The target is a glutaredoxin family protein.

Target sequence: MGKRVIIYSKDTCYYCTKAKKFLEELGVEYTELNVNQHPKAYKEIRSKTGTKGVPQLVIGEETVVGFNPDLIREKLEG

Starting antibody Fv, numbered sequentially along each chain: VH: QVQLQQPGAELVKPGASVKLSCKASGYTFTIGNMNWVKQRPGQGLEWIGNIIPKIRGTNYNEKFKRKATLTVDTSSSTAYMQLSSLTSDDSAVYYCVRPNVSGDGLEYWGQGTLVTVSA VL: DIVMTQAAPSVSVTPGESVSISCRSSKSYLEVLLELFLYWFLQRPGQSPQLLIYRLSNRASGVPDRFSGSGSGTAFTLRISRVEAEDVGVYYCLQGVSPPATFGAGTKLELK

Backbone model:
């Protein structure tokens, strides 16, 4: 709640797995949205970021495309 | 089972500060975040902010940024909120609240601490 | 900040009948994402708030199936069928995506 972390993912996605493990190592709770189960939300995030593919993360009001641990940590440490 | 223990009441004077505690048990304290919510008597709920205990990352509602300071003591699994420069507007029940293990919702609520600011 | 509006401050219902409680969000940058992270709470008199519905339509553990959540875009509804005395209290919606997290002002459910 508050600064929610949402990860758009697929079942067989190497960098999605790495992103989730990185968040877990930081003690950060996140919600996983499987893009096959949430096609409207996936269409929305692709429209906003201009990027196809996963992972894509929403952290508060910001987005992070791909697994970028330095940027993810920066957004979590307000 | 998740439990959040808060003291029942605090009586404080205007202009002082108070530090509210929230002792957590039944889960790994360093996983997830701890939220704080204000409720004035007979009124609605306001989210104050949260803290990620492991990295001590904080996120505040701008309305409370100059009023509240969130901290944790991971060795005692305790979250704290300090309220400064107390006025009668700060008289309220303050809840600590955490999401479930999936990060969904504010599922686990403490019983609340009633703060009364009185001369 | 996202404003959550519960237009009705109270609703009255005859025991055994159904009632709906409405909540509307102000415009969100990620509208679809916001509706996926909409929550409902009940605060019974003298108690802490209790989570009823998480992520738009999922009932929290122990919440009976006569509670249901729905909505899309900016308009959301909590429906309570077969209202019972223990349903009396104040109902709050919450958006949990765009910080700060914001609650509606609440709708008090009363029995006729």
């Amino acid at each position: 709640m508050g600064k929610r972390v949402i990860i758009y993912s697929k079942d067989t996605c190497y960098y999605c797995t790495k992103a989730k493990k990185f968040l877990e190592e930081l003690g950060v709770e996140y919600t996983e949205l499987n893009v096959n189960q949430h096609p409207k939300a996936y269409k929305e995030i692709r429209s906003k970021t201009g990027t196809k593919g996963v992972p894509q993360l929403v952290i508060g009001e910001e987005t992070v495309v791909g697994f970028n641990p330095d940027l993810i940590r920066e957004k979590l440490e307000g | 089972q998740v439990q959040l223990q808060q003291p029942g009441a605090e009586l404080v004077k205007p202009g002082a500060s108070v530090k509210l505690s929230c002792k957590a048990s039944g889960y790994t304290f360093t996983i997830g975040n701890m939220n704080w919510v204000k409720q004035r008597p007979g009124q609605g709920l306001e989210w104050i902010g949260n803290i990620i205990p492991k990295i001590r990352g904080t996120n505040y509602n701008e309305k409370f940024k100059r009023k509240a300071t969130l901290t944790v003591d991971t060795s005692s699994s305790t979250a704290y909120m300090q309220l400064s420069s107390l006025t009668s507007d700060d008289s309220a029940v303050y809840y600590c609240v955490r999401p479930n293990v999936s990060g969904d919702g504010l599922e686990y609520w403490g019983q609340g601490t009633l703060v009364t600011v009185s001369a | 900040d996202i404003v959550m509006t519960q237009a009705a401050p109270s609703v009255s219902v005859t025991p055994g009948e159904s009632v709906s409680i409405s909540c509307r969000s102000s415009k969100s940058y990620l509208e679809v994402l916001l509706e996926l992270f909409l929550y409902w709470f009940l605060q019974r008199p003298g108690q802490s708030p209790q989570l009823l519905i998480y992520r738009l339509s999922n009932r929290a553990s122990g919440v009976p199936d006569r509670f249901s959540g729905s909505g899309s875009g900016t308009a959301f509804t909590l429906r309570i069928s077969r209202v019972e005395a223990e349903d009396v209290g104040v109902y709050y919606c919450l958006q949990g995506v765009s910080p700060p997290a914001t609650f509606g002002a609440g709708t008090k459910l009363e029995l006729k």

No binding was measured; all structures and outcomes here come from computational prediction.

## Mutant 1: VH N33S

VH N33, in CDR-H1, only grazes target M1 and E29. Swapping it for serine renders the binder more potent in the prediction, and this mutant becomes the reference, the best design so far.

S33 hydrogen-bonds to target E29 through both backbone and side chain, while VH R98 loses its salt bridge to that glutamate. The shorter residue probably lets E29 settle against the loop.

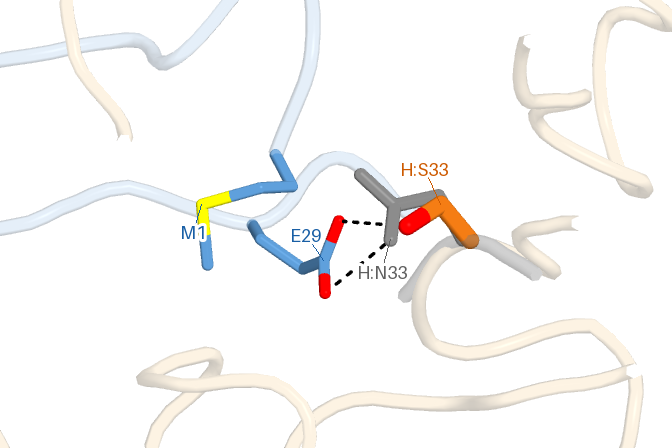
VH N33S beside target M1 and E29, with the old side chain gray, the new one orange and target residues blue. Dashes in these pictures mark polar contacts in a single prediction; the text goes by what most predictions agree on, which may be fewer bonds.

## Mutant 2: VL Y29F/S98Q

VL Y29 in CDR-L1 rests against target K48 and makes a backbone hydrogen bond with it, while VL S98 in CDR-L3 hydrogen-bonds to target E61. The Y29F/S98Q variant is predicted to bind less avidly than the reference and is dropped.

F29 has no stable contact, and Q98 just brushes E61. VL L30 also leaves target K48 and V58, and VH D104 loses a salt bridge to target R4. The light chain seems to shift, though either swap could be responsible.

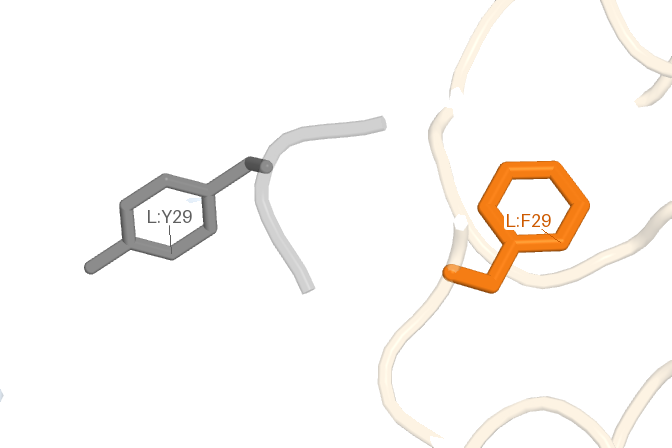
VL Y29F, with the old binder superposed on the new pose and no target residue near enough to draw.

## Mutant 3: VH K54F/N59V

Both swaps are in CDR-H2. K54 lies along target E25, L26 and G27 and hydrogen-bonds to the E25 backbone; N59 leans on target K3. The predicted effect of K54F/N59V is unfavorable, so the reference stays.

F54 keeps only L26, and V59 still touches K3. A phenyl ring cannot donate that hydrogen bond, which may contribute, but VL L30 also comes away from target K48 and V58, so the cost need not be local.

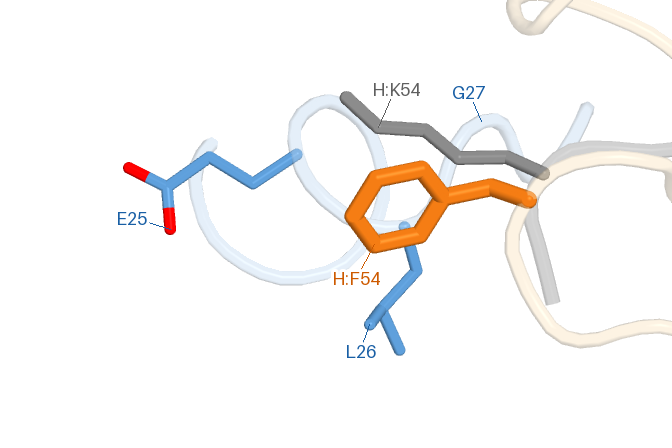
VH K54F with target E25, L26 and G27.

## Mutant 4: VL F37E/P99L

VL F37 in CDR-L1 sits on target R4, I6 and T31, and VL P99 in CDR-L3 meets target G60 and E61. Judged against the reference, the modelled effect of F37E/P99L is a large reduction in binding, and neither swap is kept.

The complex has no reliable pose from which to read contacts. Putting a carboxylate against the hydrophobic I6 is a plausible cause, even with R4 nearby, but P99L cannot be excluded.

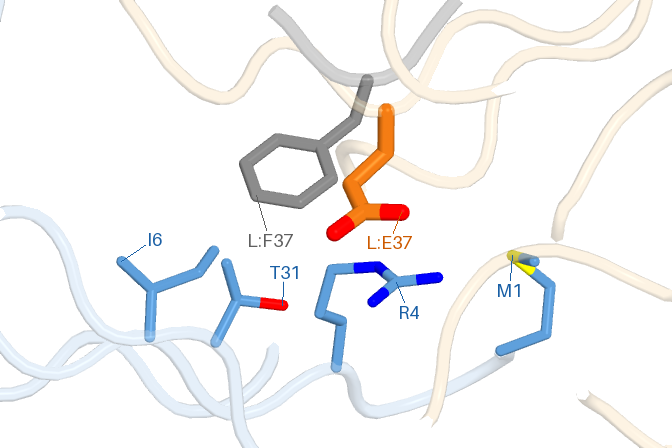
VL F37E superposed on the earlier design's pose, with target M1, R4, I6 and T31.

## Mutant 5: VH N35L/K54W

VH N35 in CDR-H1 lies at the edge of target M1 and G2, and VH K54 runs along target E25 to G27. Owing to N35L/K54W, the complex is predicted to weaken, and the pair is set aside.

L35 presses on M1, but VL Y39 loses its hold on that methionine, and the salt bridge from VH D104 to target R4 goes. W54 touches L26 and retains the hydrogen bond to E25, so keeping that bond is not enough. Extra bulk beside M1 may rearrange an already well-filled pocket.

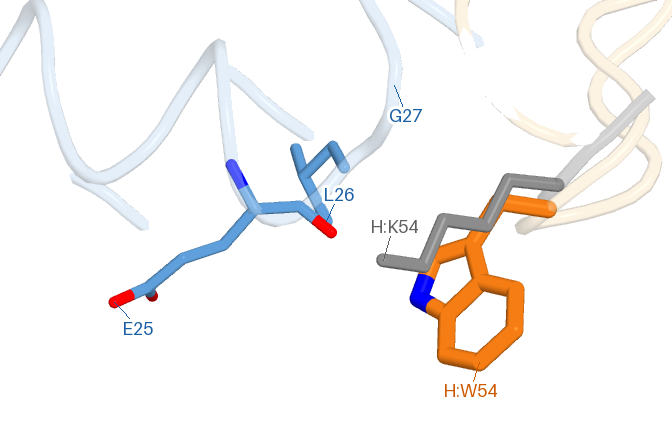
VH K54W with target E25, L26 and G27.

## Mutant 6: VH T30S/K54Y/L106V and VL P99G

VH T30 skims target G27 near VH K54, VH L106 in CDR-H3 contacts target M1, and VL P99 contacts target G60 and E61. Together these swaps appear severely detrimental to predicted binding and are discarded.

No dependable pose emerges. Valine could leave a gap beside M1 and glycine could loosen CDR-L3. Every aromatic tried at VH 54 has accompanied a loss, but never as the only swap.

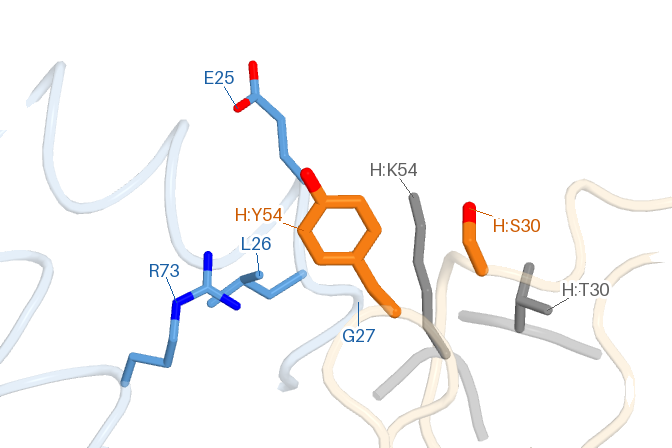
VH K54Y and T30S with target E25, L26, G27 and R73.

## Mutant 7: VH N59Y and VL G96D

VH N59 touches target K3, and VL G96 in CDR-L3 hydrogen-bonds through its backbone to target R4. The two swaps render the binder far less potent in the model, and the reference is unchanged.

Again the pose is too uncertain to interpret. Aspartate might seem a good partner for arginine, but a glycine this close to the target may have no room for a side chain. The bulky tyrosine could equally be at fault.

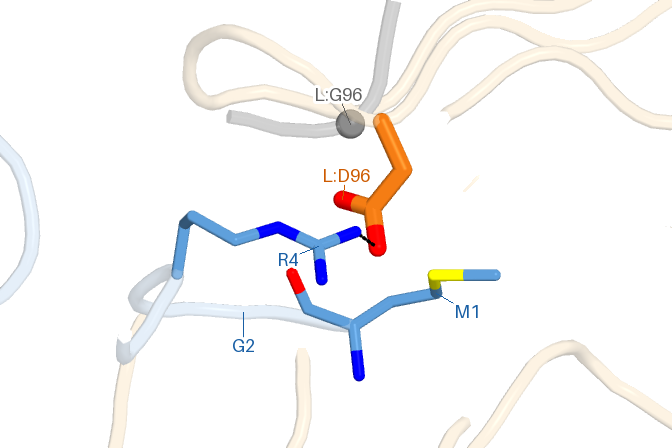
VL G96D with target M1, G2 and R4.

## Mutant 8: VH I31K and VL L33I/P99S/A101G

VH I31 hardly reaches target G27. VL L33 lies on target I6 and V58, with a backbone hydrogen bond to target E44. VL P99 meets target G60 and E61, and VL A101 grazes target M1. This variant is predicted to bind more avidly and becomes the reference.

K31 forms a salt bridge with target E25, while VH K54 lets go of E25 and VH G32 loses its backbone bond to G27. I33 makes only faint contacts. In CDR-L3, S99 and G101 both hydrogen-bond to the M1 backbone, S99 touches target G2, and framework VH W47 gains contact with M1. A closer fit around the target's N-terminus is a reasonable explanation, though no swap is isolated.

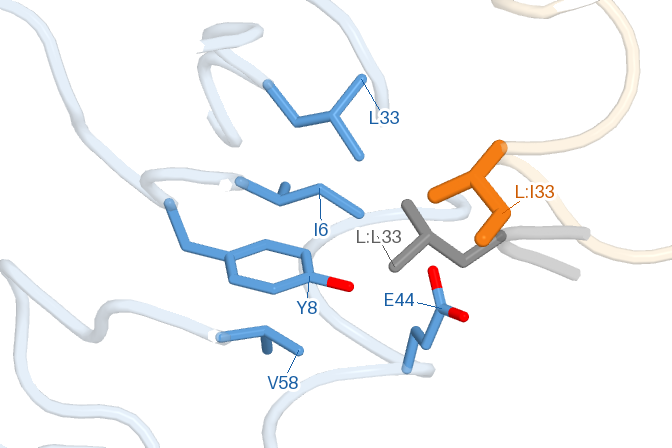
VL L33I with target I6, Y8, L33, E44 and V58.

## Mutant 9: VH D104L

In the new reference, VH D104 in CDR-H3 only brushes target T31. The computed effect of D104L is essentially null, and it is not adopted.

L104 finds no lasting partner. The position seems too peripheral in this pose for charge or hydrophobicity to matter.

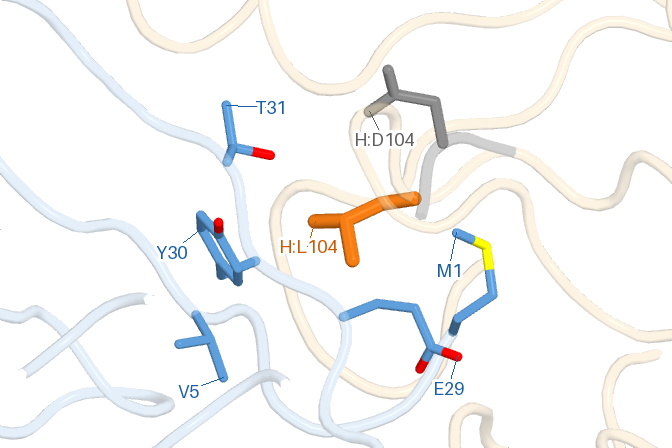
VH D104L with target M1, V5, E29, Y30 and T31.

## Mutant 10: VL R55V/G101P

VL R55 in CDR-L2 just reaches target T31, and VL G101 bonds backbone to backbone with target M1. Relative to the reference, R55V/G101P reduces predicted binding and is dropped.

V55 is out of steady contact, and P101 touches M1 without the hydrogen bond. Proline lacks an amide hydrogen and constrains the loop, which could disturb the fit around M1, but losing the arginine may also matter.

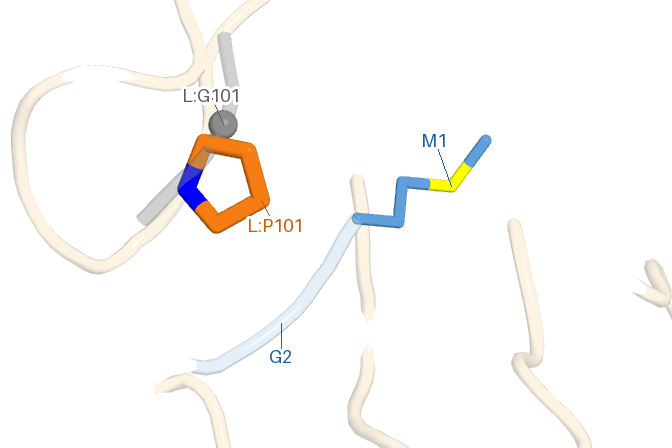
VL G101P with target M1 and G2.

## Mutant 11: VL L30P/E35N

Neither L30 nor E35, both in CDR-L1, now holds a stable contact with the target. Owing to L30P/E35N, the modelled complex strengthens, and this becomes the reference.

P30 settles against target E44, while N35 stays clear of the target. VL E31 no longer sits close to E44, and VL V97 gains packing on target R4. Proline may reshape the loop and relieve the repulsion between those glutamates; removing the charge of E35 could help too.

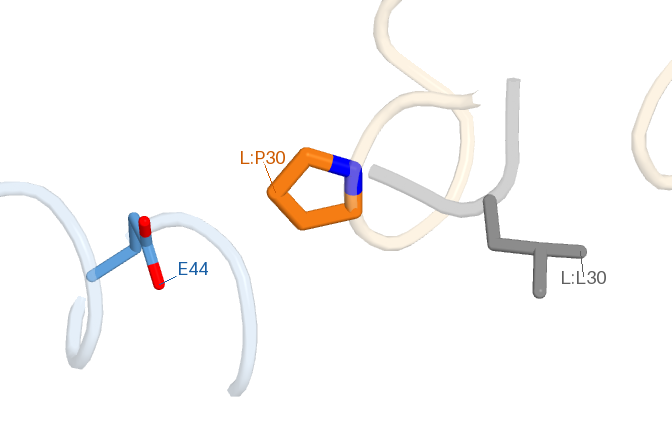
VL L30P with target E44, the old binder superposed on the new pose.

## Mutant 12: VH D104L

This swap returns on the updated reference, where VH D104 has no persistent target contact. It appears inconsequential for predicted binding and is not kept.

The leucine makes no steady contact either, which suggests that the position still lies outside the working interface.

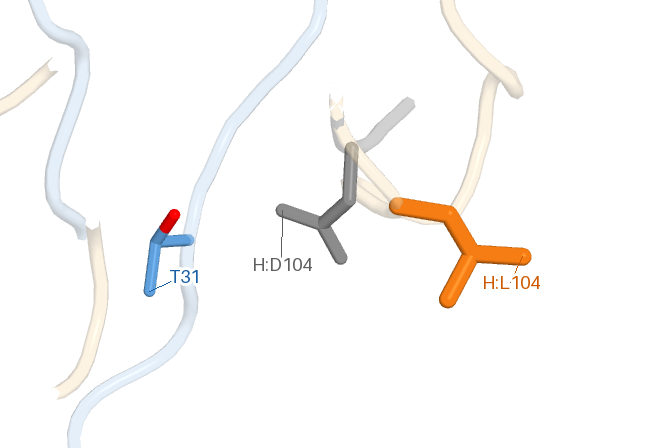
VH D104L with target T31.

## Mutant 13: VH G57V/D104L

VH G57 in CDR-H2 is in marginal contact with target L76, and VH D104 remains unengaged. G57V/D104L renders the binder more potent in the prediction and becomes the reference.

V57 packs against target E77 on a helix, L104 now reaches target E29, and VL I33 firms up on target I6. Since D104L alone was neutral on the same reference, adding G57V makes the difference, probably by supplying nonpolar surface where glycine had none. The leucine may contribute once valine is present.

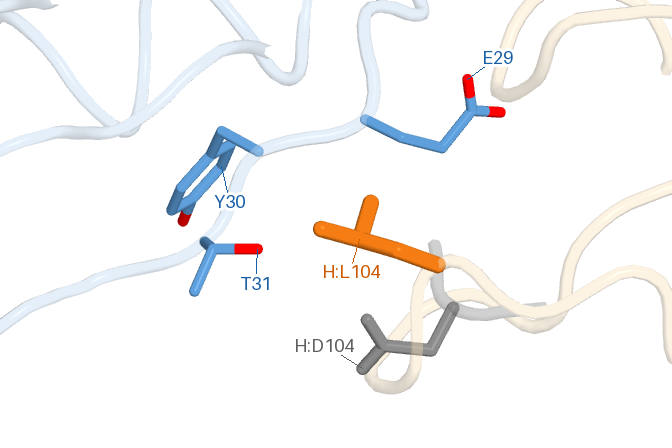
VH D104L with target E29, Y30 and T31.

## Mutant 14: VH K31S and VL G101A

VH K31 pairs with target E25, and VL G101 bonds to the target M1 backbone. The variant is expected to bind about as well as the reference, which stays.

S31 merely grazes target G27. A101 packs on M1 in place of the hydrogen bond, and VL S99 loses its contacts with M1 and G2. The salt bridge and these hydrogen bonds therefore look dispensable, perhaps because the methyl group's packing compensates.

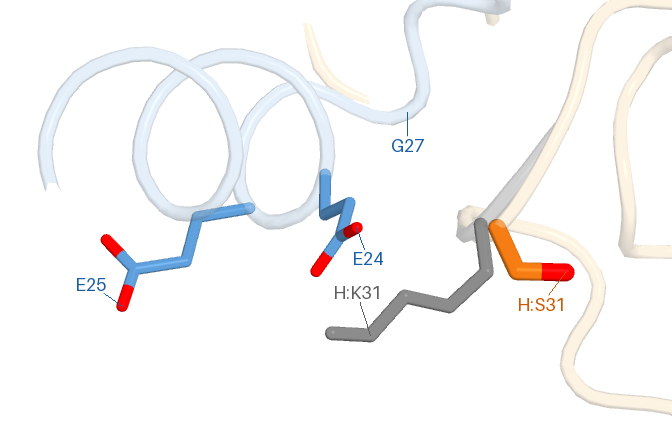
VH K31S with target E24, E25 and G27.

## Mutant 15: VH P99T/L106I and VL V32T/I33T

In CDR-H3, P99 rests on target E29 and L106 on target M1. In CDR-L1, V32 skims target L33 and H38, and I33 contacts target I6. The predicted effect of these swaps is unfavorable, and none is retained.

VH T99 hydrogen-bonds to E29 and VL T32 touches target A41, but VL T33 loses I6. VH I106 still meets M1, joined by VH N35 and VL F103, while VL Y39 and S99 lose their contacts with it. Poorer hydrophobic cover of I6 or the rearrangement around M1 may outweigh the gains.

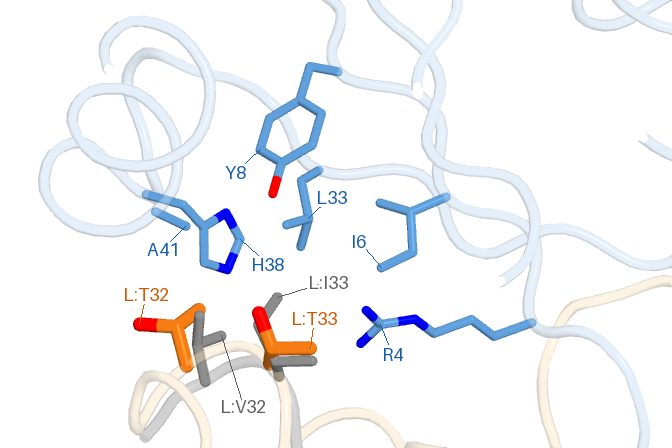
VL V32T and I33T with target R4, I6, Y8, L33, H38 and A41.

## Mutant 16: VH L104N and VL G101A

VH L104 lies against target E29, and VL G101 holds the target M1 backbone. Judged against the reference, the computed effect of the pair is neutral, so it is not carried forward.

N104 disengages, A101 again packs on M1 as VL S99 releases M1 and G2, and VH N59 gains a hydrogen bond to target K3. The leucine's contact seems to count for little, consistent with V57 driving the earlier gain.

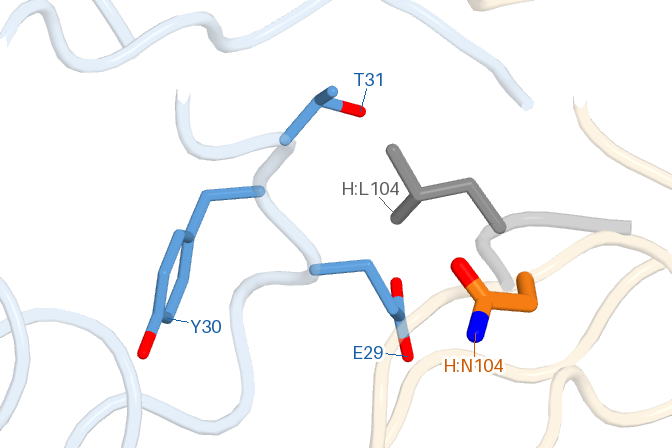
VH L104N with target E29, Y30 and T31.

## Mutant 17: VL V32I

VL V32 lightly touches target L33 and H38. With V32I, the complex is predicted to hold much as before, and the reference stands.

Isoleucine packs more fully against both residues, but the added contact at this edge apparently buys little.

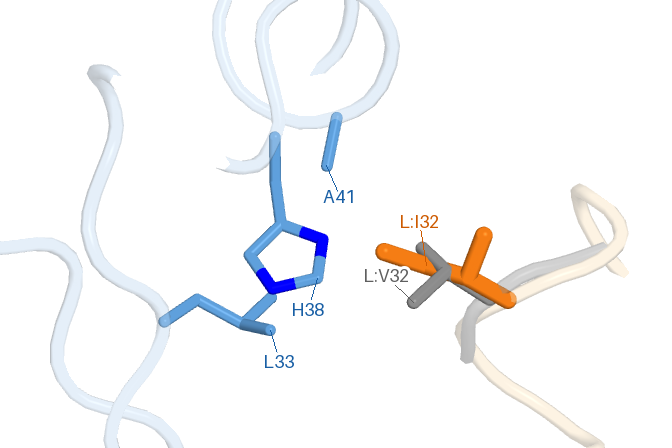
VL V32I with target L33, H38 and A41.

## The overall best design

The best design is mutant 13, carrying VH I31K/N33S/G57V/D104L and VL L30P/L33I/E35N/P99S/A101G. It is predicted to bind far better than the starting Fv, with a confidently modelled interface.

Final sequence: VH: QVQLQQPGAELVKPGASVKLSCKASGYTFTKGSMNWVKQRPGQGLEWIGNIIPKIRVTNYNEKFKRKATLTVDTSSSTAYMQLSSLTSDDSAVYYCVRPNVSGLGLEYWGQGTLVTVSA VL: DIVMTQAAPSVSVTPGESVSISCRSSKSYPEVILNLFLYWFLQRPGQSPQLLIYRLSNRASGVPDRFSGSGSGTAFTLRISRVEAEDVGVYYCLQGVSSPGTFGAGTKLELK

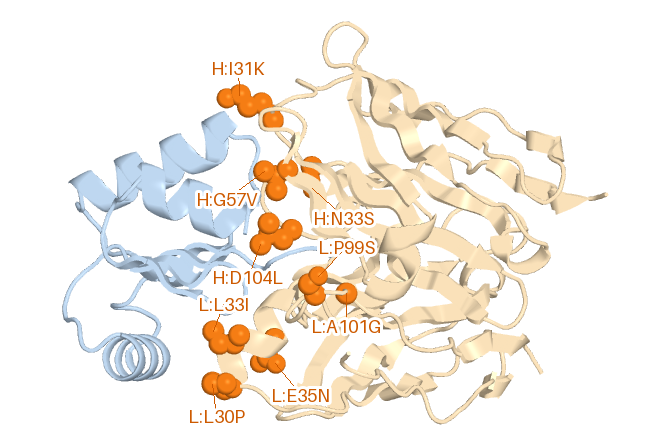
The whole final complex, with the target pale blue, the binder pale orange and side chains that differ from the start as orange spheres.

## What this target wants

The predictions favor a snug pocket for target M1 and G2, lined by the aromatic and aliphatic side chains of VH W47 and L106 and VL Y39 and L94. Small residues suit the adjoining CDR-L3: serine at VL 99, and glycine or alanine at VL 101.

Around the target's strands, they favor hydrophobic cover from CDR-L1, with VL F37 on R4 and I6, VL I33 on I6, and VL L36 on T31 and L33. VL P30 lies against target E44, in a loop that seems better off with less negative charge nearby.

The best-supported individual choices are serine at VH 33, hydrogen-bonding to target E29, and valine at VH 57, packing on target E77. VH I52, K54 and I55 cover target L26 to V28. VH 31, VH 104 and VL 32 look tolerant of the alternatives tried.

The predictions discourage aromatics at VH 54, acidic residues at VL 37 or 96, threonine at VL 33, proline at VL 101, and reshaping the M1 pocket through VH 35 or 106. Each of these was tried only alongside other swaps, so they are cautions and not established causes.